# Designing a minibinder for an FtsX extracellular domain

The target is an FtsX extracellular domain-containing protein from Microbispora.

Target sequence: MARLANPSPDPREVALSATLSGAADSAVDVSVFLCTDGSPFKRCRGGAVTTWEKENISRALRARRDVRTIVFEDRRTAFENFRRSDADLELLEATRVEDMPESFRLKLVPGADPQAVLRAAIDLPGVSNAVDEGCLRNDPNDSGRCDVLDE

Starting binder sequence: DPLRPALIESQYRLQMMYESMRENGDPSPEGIRELLKRLEAFEFALQFIEREVDDPELKDVIQLMMKSVRKIIRDVRRRQ

Computed backbone of the complex, before any changes:
Amino acid sequence: MARLANPSPDPREVALSATLSGAADSAVDVSVFLCTDGSPFKRCRGGAVTTWEKENISRALRARRDVRTIVFEDRRTAFENFRRSDADLELLEATRVEDMPESFRLKLVPGADPQAVLRAAIDLPGVSNAVDEGCLRNDPNDSGRCDVLDE
Amino acid sequence: DPLRPALIESQYRLQMMYESMRENGDPSPEGIRELLKRLEAFEFALQFIEREVDDPELKDVIQLMMKSVRKIIRDVRRRQ
């Protein structure tokens, strides 16, 4: 999307852009968002996610047989993705990097059940919510549900 | 203000879900319905929060969010 709007003609950069993780494309299947201070999610009343909790989340998700890849999206990457979006310019100009969330972006193995991954993720300390990114894809048999698990 | 990052997170998530829907040539009806439900809930919450907030800078950001969300809602409704 925005990443493709500013391509280099170098074939290696074109190939790298097509294979880079953390891009704002629809390739990921699940996103796992992390608690921030003052989060309205009840599971986040213990405060912002700690470094220990992030490491545990990463380890737990990587260990799953149904998770193919996991990439951490930091605040700056989220900010860059937001600025490349079609969001209103005035809103983008009013947004700061420190406003942005942190998340783990997951690709699942073919045939995996996203619901199983969402349930596992939401139980991990430091997770605020989890999103089935594939629910908007044209696959009526996969899910068709855009579940956000929030307790 | 801790409220600002929470609102921006919700805006960002909804924006990214919306753009994913637009890039999909034939998004699922269930996905469209769920996105619309979340957009409408968020817009309603923004209206309430905007009235309760005293910080004029935060009020301004919330007004920008409501404007953006309303545009998205109109587009998503057309795609139902």
């Amino acid at each position: 999307m925005a990443r493709l709007a500013n391509p280099s003609p170098d074939p290696r950069e074109v190939a790298l852009s097509a294979t880079l993780s953390g891009a704002a494309d629809s390739a990921v299947d699940v996103s796992v968002f992390l608690c921030t201070d003052g989060s309205p999610f009840k599971r986040c009343r213990g405060g912002a996610v700690t470094t220990w909790e992030k490491e545990n989340i990463s380890r737990a998700l990587r260990a799953r047989r149904d998770v193919r890849t996991i990439v951490f999206e930091d605040r700056r990457t989220a900010f860059e993705n937001f600025r490349r979006s079609d969001a209103d310019l005035e809103l983008l100009e009013a947004t700061r990097v420190e406003d942005m969330p942190e998340s783990f972006r997951l690709k699942l193995v073919p045939g995996a059940d996203p619901q199983a991954v969402l349930r596992a993720a939401i139980d991990l300390p430091g997770v605020s919510n989890a999103v089935d990114e594939g629910c908007l894809r044209n696959d009526p048999n996969d899910s068709g549900r855009c579940d956000v698990l929030d307790e | 203000d801790p409220l600002r990052p929470a609102l921006i997170e919700s805006q960002y998530r909804l924006q990214m879900m919306y753009e994913s829907m637009r890039e999909n040539g034939d998004p699922s009806p269930e996905g469209i319905r769920e996105l619309l439900k979340r957009l409408e809930a968020f817009e309603f919450a923004l209206q309430f929060i905007e009235r309760e907030v005293d910080d004029p800078e935060l009020k301004d950001v919330i007004q920008l969010m409501m404007k953006s969300v309303r545009k998205i809602i109109r587009d998503v409704r057309r795609r139902q």

Every structure and binding outcome here comes from computation, and none from experiment.

## The binder's first helix and its surroundings

Following Pro2Leu/Arg4Phe, how does the binder compare with the template, meaning the best design so far? It is predicted to bind far worse. Leu2 rests against target Gly38 as proline did. In the binder's first helix, Arg4 makes a salt bridge with target Asp99 and a hydrogen bond to the Ala94 backbone, and phenylalanine can make neither. That is a plausible cause, although binder Lys71 also loses its salt bridge to target Asp88.

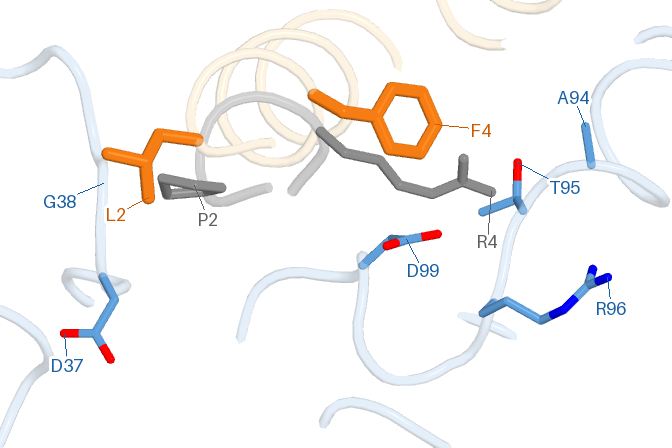
Arg4Phe and Pro2Leu near target Gly38, Ala94 and Asp99, with old side chains in gray, new ones in orange and target residues in blue. These views use one predicted model apiece and draw its polar contacts as dashes; the description keeps to bonds found in a majority of the models.

How does binding shift, if at all, with Gln15Arg/Ser20Gly? The prediction shifts downward. Arg15 keeps glutamine's contacts with target Phe82, Ser85 and Ala87, while Gly20 gives up a faint touch on target Leu136. The binder moves, and its Tyr12 no longer lies against target Asn81. Glycine may loosen the first helix, or the longer arginine may fit poorly.

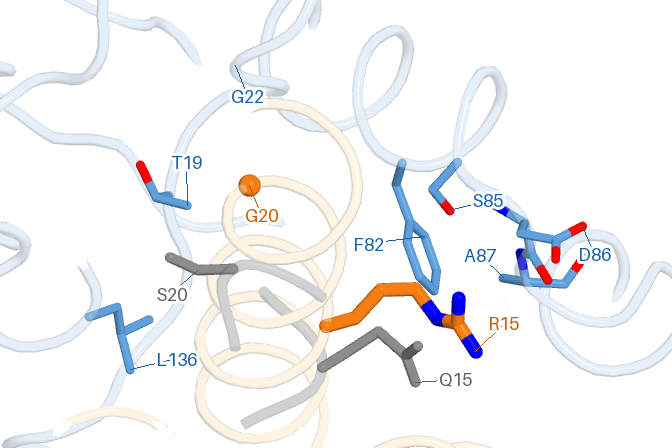
Gln15Arg and Ser20Gly with target Phe82, Ser85, Ala87 and Leu136.

Is binding preserved in the Pro5Glu/Glu30Asn mutant? Yes, it is essentially preserved in the model, and the template stays. Both positions are peripheral: before and after, binder residue 5 only grazes target Asp99, and residue 30, in the second helix, only grazes the loop around target Gly144. Binder Glu9 loses its hydrogen bond to target Asn129 at no evident cost.

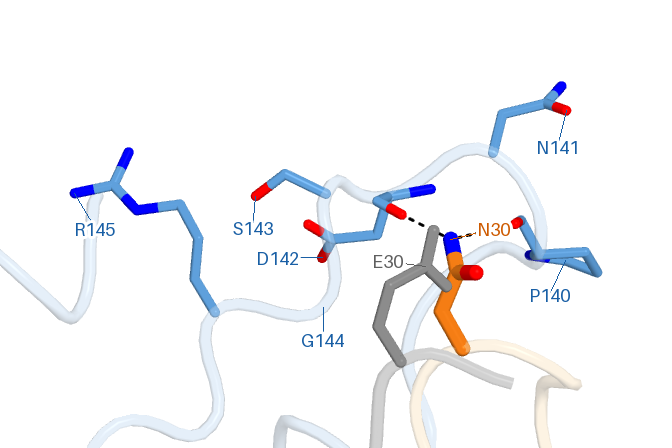
Glu30Asn beside target Asn141, Asp142 and Gly144.

Could Gln11Trp/Gly31Trp boost binding? No, predicted binding falls sharply, and the mutant cannot be placed reliably on the target. In the template, Gln11 lies against target Leu91, and Gly31 sits at the edge of target Cys135 and Leu136. One or both sites may lack room for an indole ring, but there are no trustworthy new contacts to confirm this.

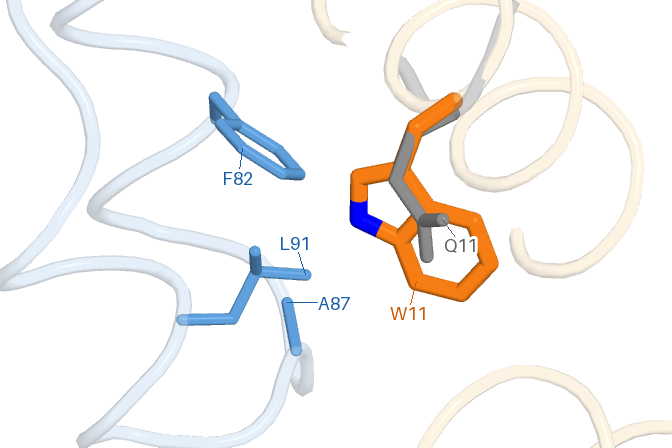
Gln11Trp, laid onto the earlier design's pose, with target Phe82, Ala87 and Leu91.

Does Met17Gln/Glu30Ala leave binding increased, decreased or unchanged? Predicted binding is increased, and this mutant becomes the template. Met17, in the first helix, touches target Cys146, whereas Gln17 lies against target Leu136. Ala30 skims target Asp139 and Pro140. Removing a negative charge beside this acidic loop could help, but the earlier mutant carrying Asn30 also removed it without a gain, so the cause remains open.

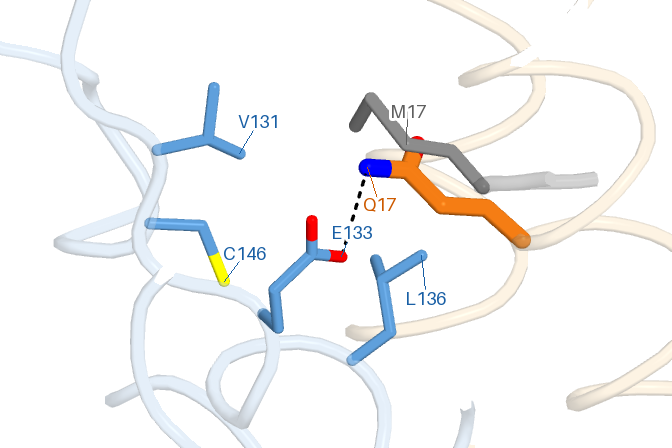
Met17Gln among target Val131, Glu133, Leu136 and Cys146.

## The target's surface from Glu73 to Pro101

Does Arg4Tyr/Leu64Glu make the binder less effective? Yes, it is predicted to be much less effective. Tyr4 keeps the hydrogen bond to the target's Ala94 backbone but loses the salt bridge to Asp99. In the third helix, Leu64 covers target Glu90 and Leu91; Glu64 abandons that packing and puts a negative charge near Glu90, whose salt bridge with binder Lys67 disappears. Both substitutions appear ill suited to an acidic surface.

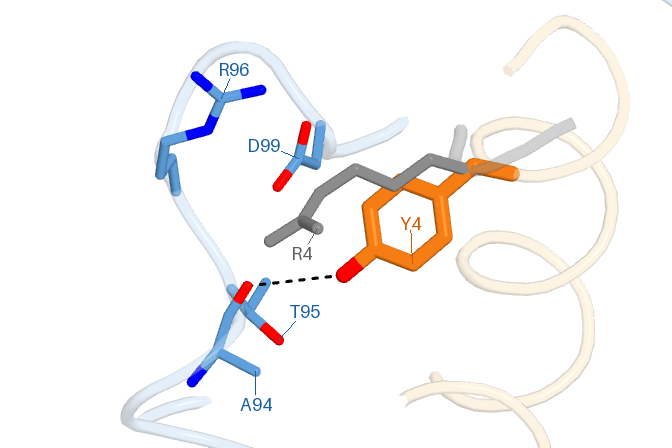
Arg4Tyr next to target Ala94, Arg96 and Asp99.

With Pro2Ala/Tyr12Leu/Leu64Gly, how does the binder compare with the template? Modelled binding is far worse, and no dependable arrangement of the complex emerges. The template's Tyr12 nestles among target Ala78, Asn81, Phe82, Met100 and Pro101 and hydrogen-bonds to Glu73 and Asn81. Leucine has neither its ring nor its hydroxyl. Gly64 also removes the side chain covering target Leu91, and Ala2 replaces the proline beside target Gly38, so the damage may be shared.

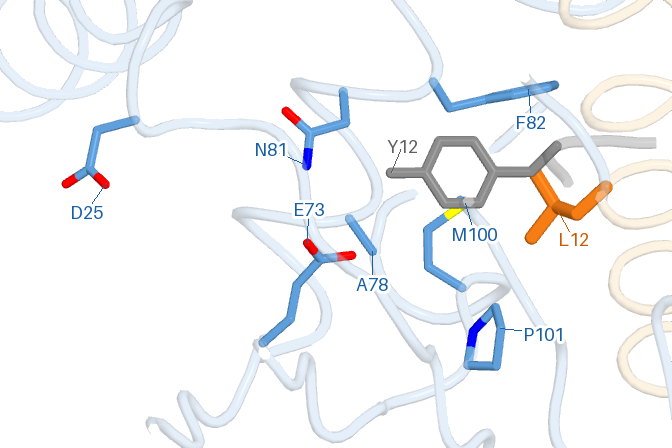
Tyr12Leu amid target Glu73, Ala78, Asn81, Phe82, Met100 and Pro101.

Which way, if any, does Pro2Val/Glu57Met shift binding? The prediction hardly shifts, so neither substitution is kept. Val2, in the binder's opening loop, meets target Gly38 just as proline does. In the third helix, Glu57 only brushes target Arg96, and Met57 has no lasting contact. Neither original side chain seems essential.

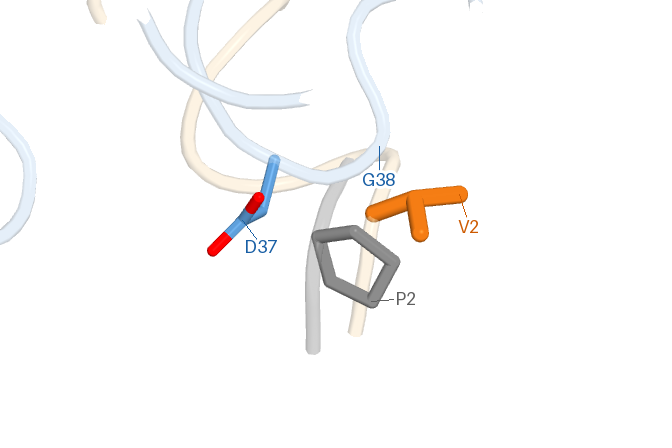
Pro2Val beside target Asp37 and Gly38.

Is binding preserved with Pro5Tyr/Ser20Asn? No, it is predicted to be reduced. Tyr5 presses against target Asp99, which proline only grazes, and Asn20 loses serine's light touches on target Ser26 and Arg137. The binder shifts, separating its Ile8 from target Thr95 and its Leu35 from target Leu136. A new contact at the rim may not pay for packing disturbed elsewhere.

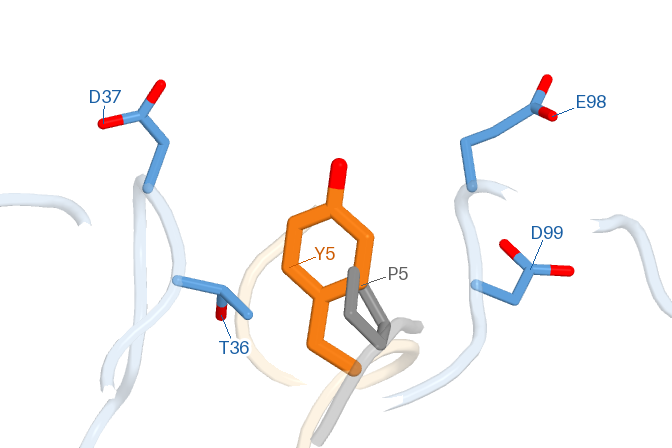
Pro5Tyr near target Thr36, Glu98 and Asp99.

Could Pro5Thr/Tyr12Gln/Glu19His strengthen binding? No, it is expected to weaken it greatly, and the binder's position becomes uncertain. Pro5 is marginal, but the template's Glu19 touches target Ser85 and hydrogen-bonds to the Asp86 backbone. Glutamine at position 12 can form hydrogen bonds yet lacks tyrosine's broad ring. Losing that ring is a likely contributor, though the other substitutions prevent a firm assignment.

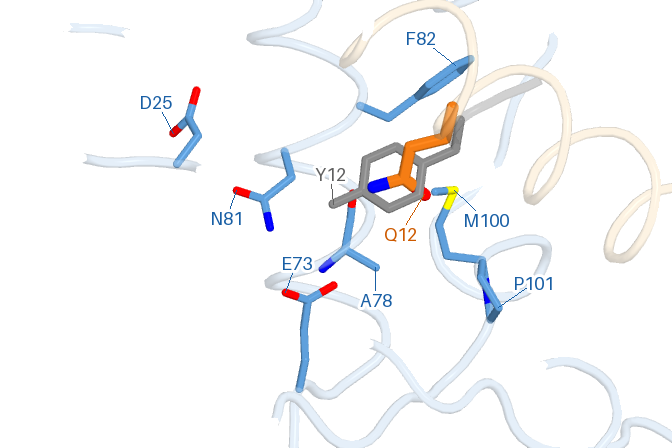
Tyr12Gln with target Glu73, Asn81, Phe82, Met100 and Pro101.

## The binder's first two helices and the target's Cys135 to Val148 loop

Is binding increased, decreased or unchanged by Ser10Gln/Arg38Gln? It is increased in the prediction, and both substitutions enter the template. Ser10 has no regular partner, while Gln10 just reaches target Asn129. In the second helix, Gln38 grazes target Cys146, as arginine does, and also Asp147. Binder Ser28 gains a backbone-to-backbone hydrogen bond with target Leu136. The second helix may sit better, but such light side-chain contacts do not explain the gain.

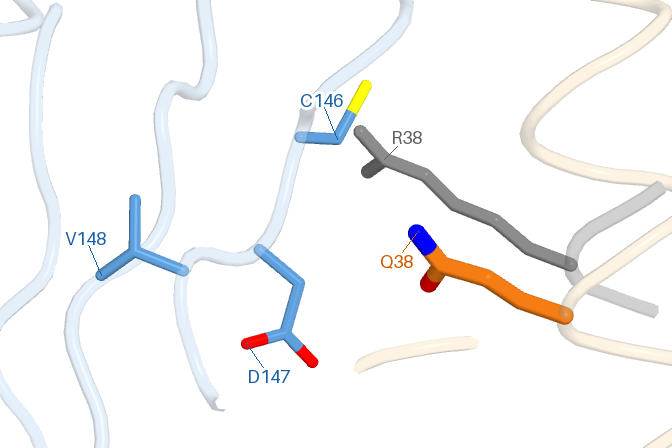
Arg38Gln alongside target Cys146, Asp147 and Val148.

Does Gly31Asn/Leu35Trp/Asp75Ser make the binder less effective? No, the model finds it more effective, and all three substitutions carry forward. Where Gly31 only skims the target, Asn31 hydrogen-bonds to the backbones of Cys135 and Gly144. Leu35 scarcely reaches target Leu136, but Trp35 lies across both Leu136 and Cys146. Position 75 stays clear of the target.

Binder Pro27 also settles against target Leu136, and Gln38 bonds to the target's Cys146 backbone, although the Ser28 bond is lost. An amide suits exposed backbone and a large ring suits nonpolar side chains, so positions 31 and 35 probably work together.

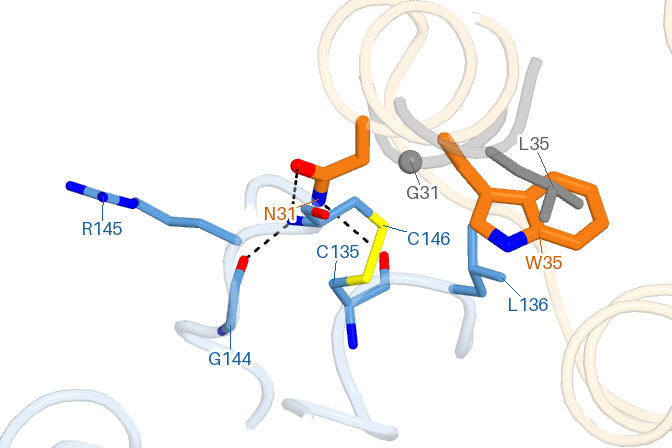
Gly31Asn and Leu35Trp against target Cys135, Leu136, Gly144 and Cys146.

After Ser20Ile/Glu34Asn, how does the binder compare with the template? It is predicted to bind comparably, and the template is retained. Ile20 fits against target Glu133, Leu136 and Arg137, where serine only brushes Arg137. Asn34 trades glutamate's packing against target Cys146 for a hydrogen bond to Asp147. The added contacts bring no clear benefit, perhaps because gains and losses cancel.

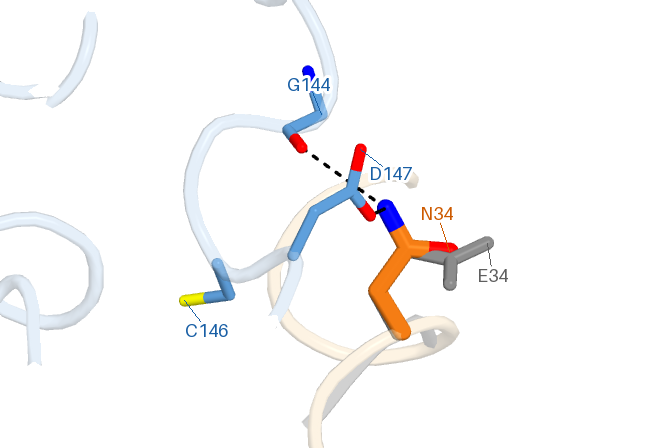
Glu34Asn near target Gly144, Cys146 and Asp147.

Does binding shift with Glu9Tyr/Glu19Asp? Yes, the prediction shifts steeply downward. Tyr9 keeps glutamate's contacts with target Phe33 and Pro101, adds Phe41 and hydrogen-bonds to Asn129. Asp19 meets target Ser85 and Asp86 much as Glu19 does. Binder Ile8 loses target Met100 and binder Arg13 loses target Phe33, which may reflect crowding by the new ring. Even so, the contacts do not account for so large a drop.

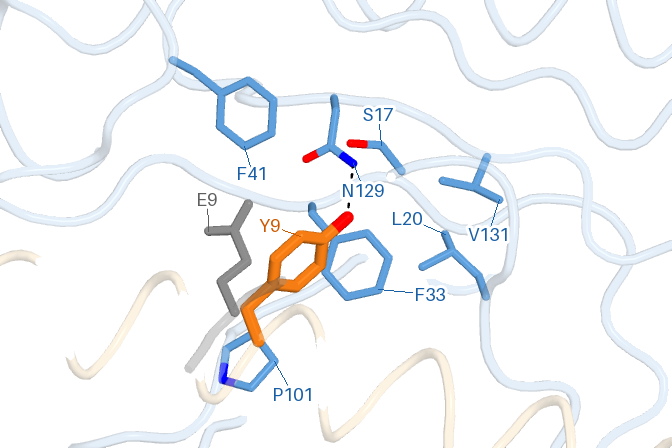
Glu9Tyr with target Phe33, Phe41, Pro101 and Asn129.

Does the Asn31Leu/Glu34Asn mutant preserve binding? No, computed binding is reduced. Leucine cannot make Asn31's hydrogen bonds to the target's Cys135 and Gly144 backbones. Both new residues lie against target Leu136 instead, and binder residues 34, 35 and 38 all lose their hold on target Cys146. Because Glu34Asn is tolerated alongside Ser20Ile, Asn31Leu is the likelier cause.

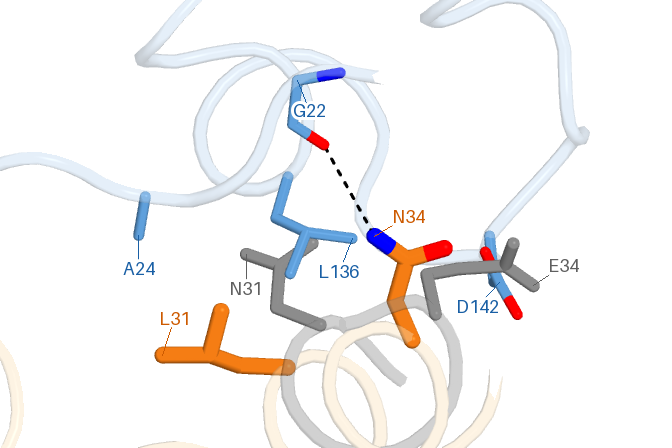
Asn31Leu and Glu34Asn near target Ala24, Leu136 and Asp142, with the old binder laid onto the new pose.

Might Pro5Leu/Asn31Leu/Trp35Leu boost binding? No, it is predicted to reduce it. Leu5 makes firmer contact with target Thr36 and Asp99, but Leu31 again forfeits the backbone hydrogen bonds, touching target Asp25 and Leu136 instead. Leu35 keeps none of tryptophan's contacts. The binder moves, and its Ile8 leaves target Thr95 and Met100. This fits the idea that Asn31 and Trp35 hold the second helix against the target's loop.

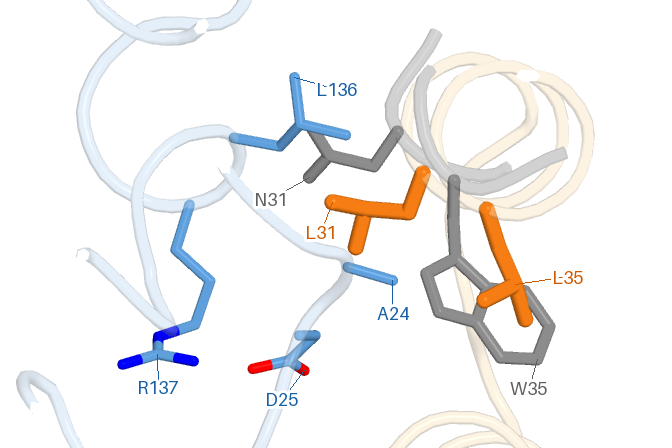
Asn31Leu and Trp35Leu near target Asp25 and Leu136, with the old binder laid onto the new pose.

## The binder's first and third helices

Does Arg4Asn/Tyr12Leu/Arg22Gly increase binding, decrease it or leave it unchanged? Predicted binding is greatly decreased, and the model finds no convincing way to seat the binder. The substitutions remove the arginines that form salt bridges with target Asp99 and Asp86, along with the tyrosine that sits among target Asn81, Phe82 and Met100. Their separate costs are unknown, but the contacts of the second helix appear unable to compensate.

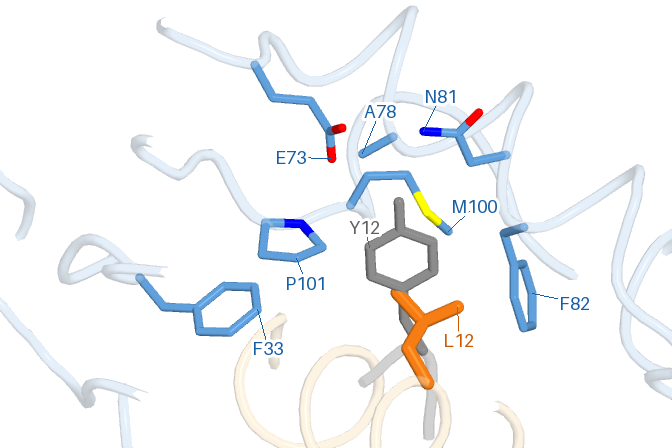
Tyr12Leu surrounded by target Phe33, Glu73, Asn81, Phe82 and Met100.

Is the binder less effective with Arg13Ile/Leu64Lys? No, it is predicted to be about equally effective, and the template stands. Ile13 touches target Phe33 and Val131 as arginine does, suggesting that packing matters more than charge there. Lys64 keeps leucine's contacts with target Glu90 and Leu91. Its hydrocarbon stem can plausibly stand in for leucine while its positive tip, unlike glutamate's, is compatible with Glu90.

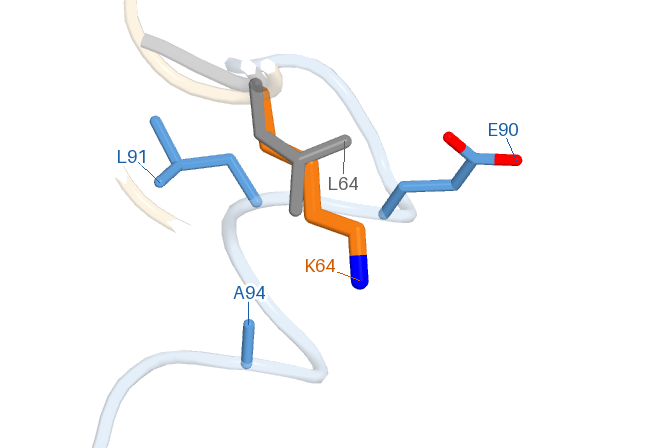
Leu64Lys against target Glu90, Leu91 and Ala94.

## What this target wants from a binder

The best design carries Ser10Gln/Met17Gln/Glu30Ala/Gly31Asn/Leu35Trp/Arg38Gln/Asp75Ser. It is predicted to bind far better than the starting binder, with a confidently modelled interface.

Final binder sequence: DPLRPALIEQQYRLQMQYESMRENGDPSPANIREWLKQLEAFEFALQFIEREVDDPELKDVIQLMMKSVRKIIRSVRRRQ

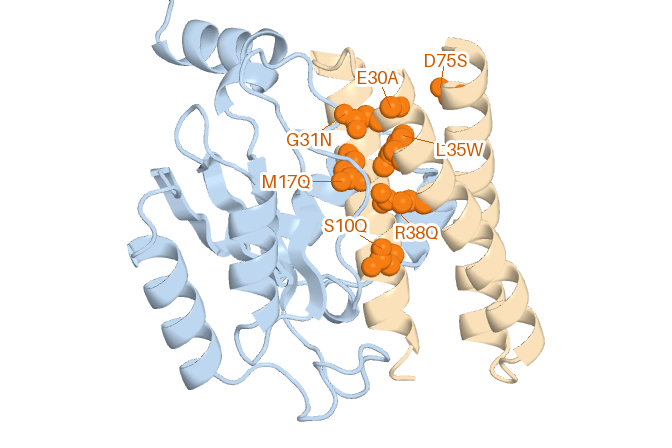
The whole final complex, with the target in pale blue, the binder in pale orange and side chains that differ from the start as orange spheres.

Along the binder's first helix, the predictions favor Tyr12, whose ring fits among target Phe82, Met100 and Pro101 and whose hydroxyl suits Glu73 and Asn81. They also favor Arg4 facing target Asp99. Every mutant replacing either residue fares far worse in the model, although each carries other substitutions too. Binder Arg22, Lys67 and Lys71 supply further positive charges opposite target Asp86, Glu90 and Asp88.

Along the second helix, the predictions favor a small amide at position 31 to bond with the target's loop backbone, and a large aromatic at 35 to cover target Leu136 and Cys146. In the final design, binder Gln38 adds a bond to the Cys146 backbone and Gln17 reaches target Glu133. Positions 13 and 64 seem to need nonpolar surface, which a long basic side chain can also provide.

The predictions lean against an acid at binder position 64, leucine or tryptophan at 31, glycine or asparagine at 20, and bulky replacements at 5, 9 and 11, all judged from combined substitutions. Extra contacts alone are a poor guide: the favored designs keep the first helix's tyrosine and salt bridges while fitting the second helix more closely to the target's loop.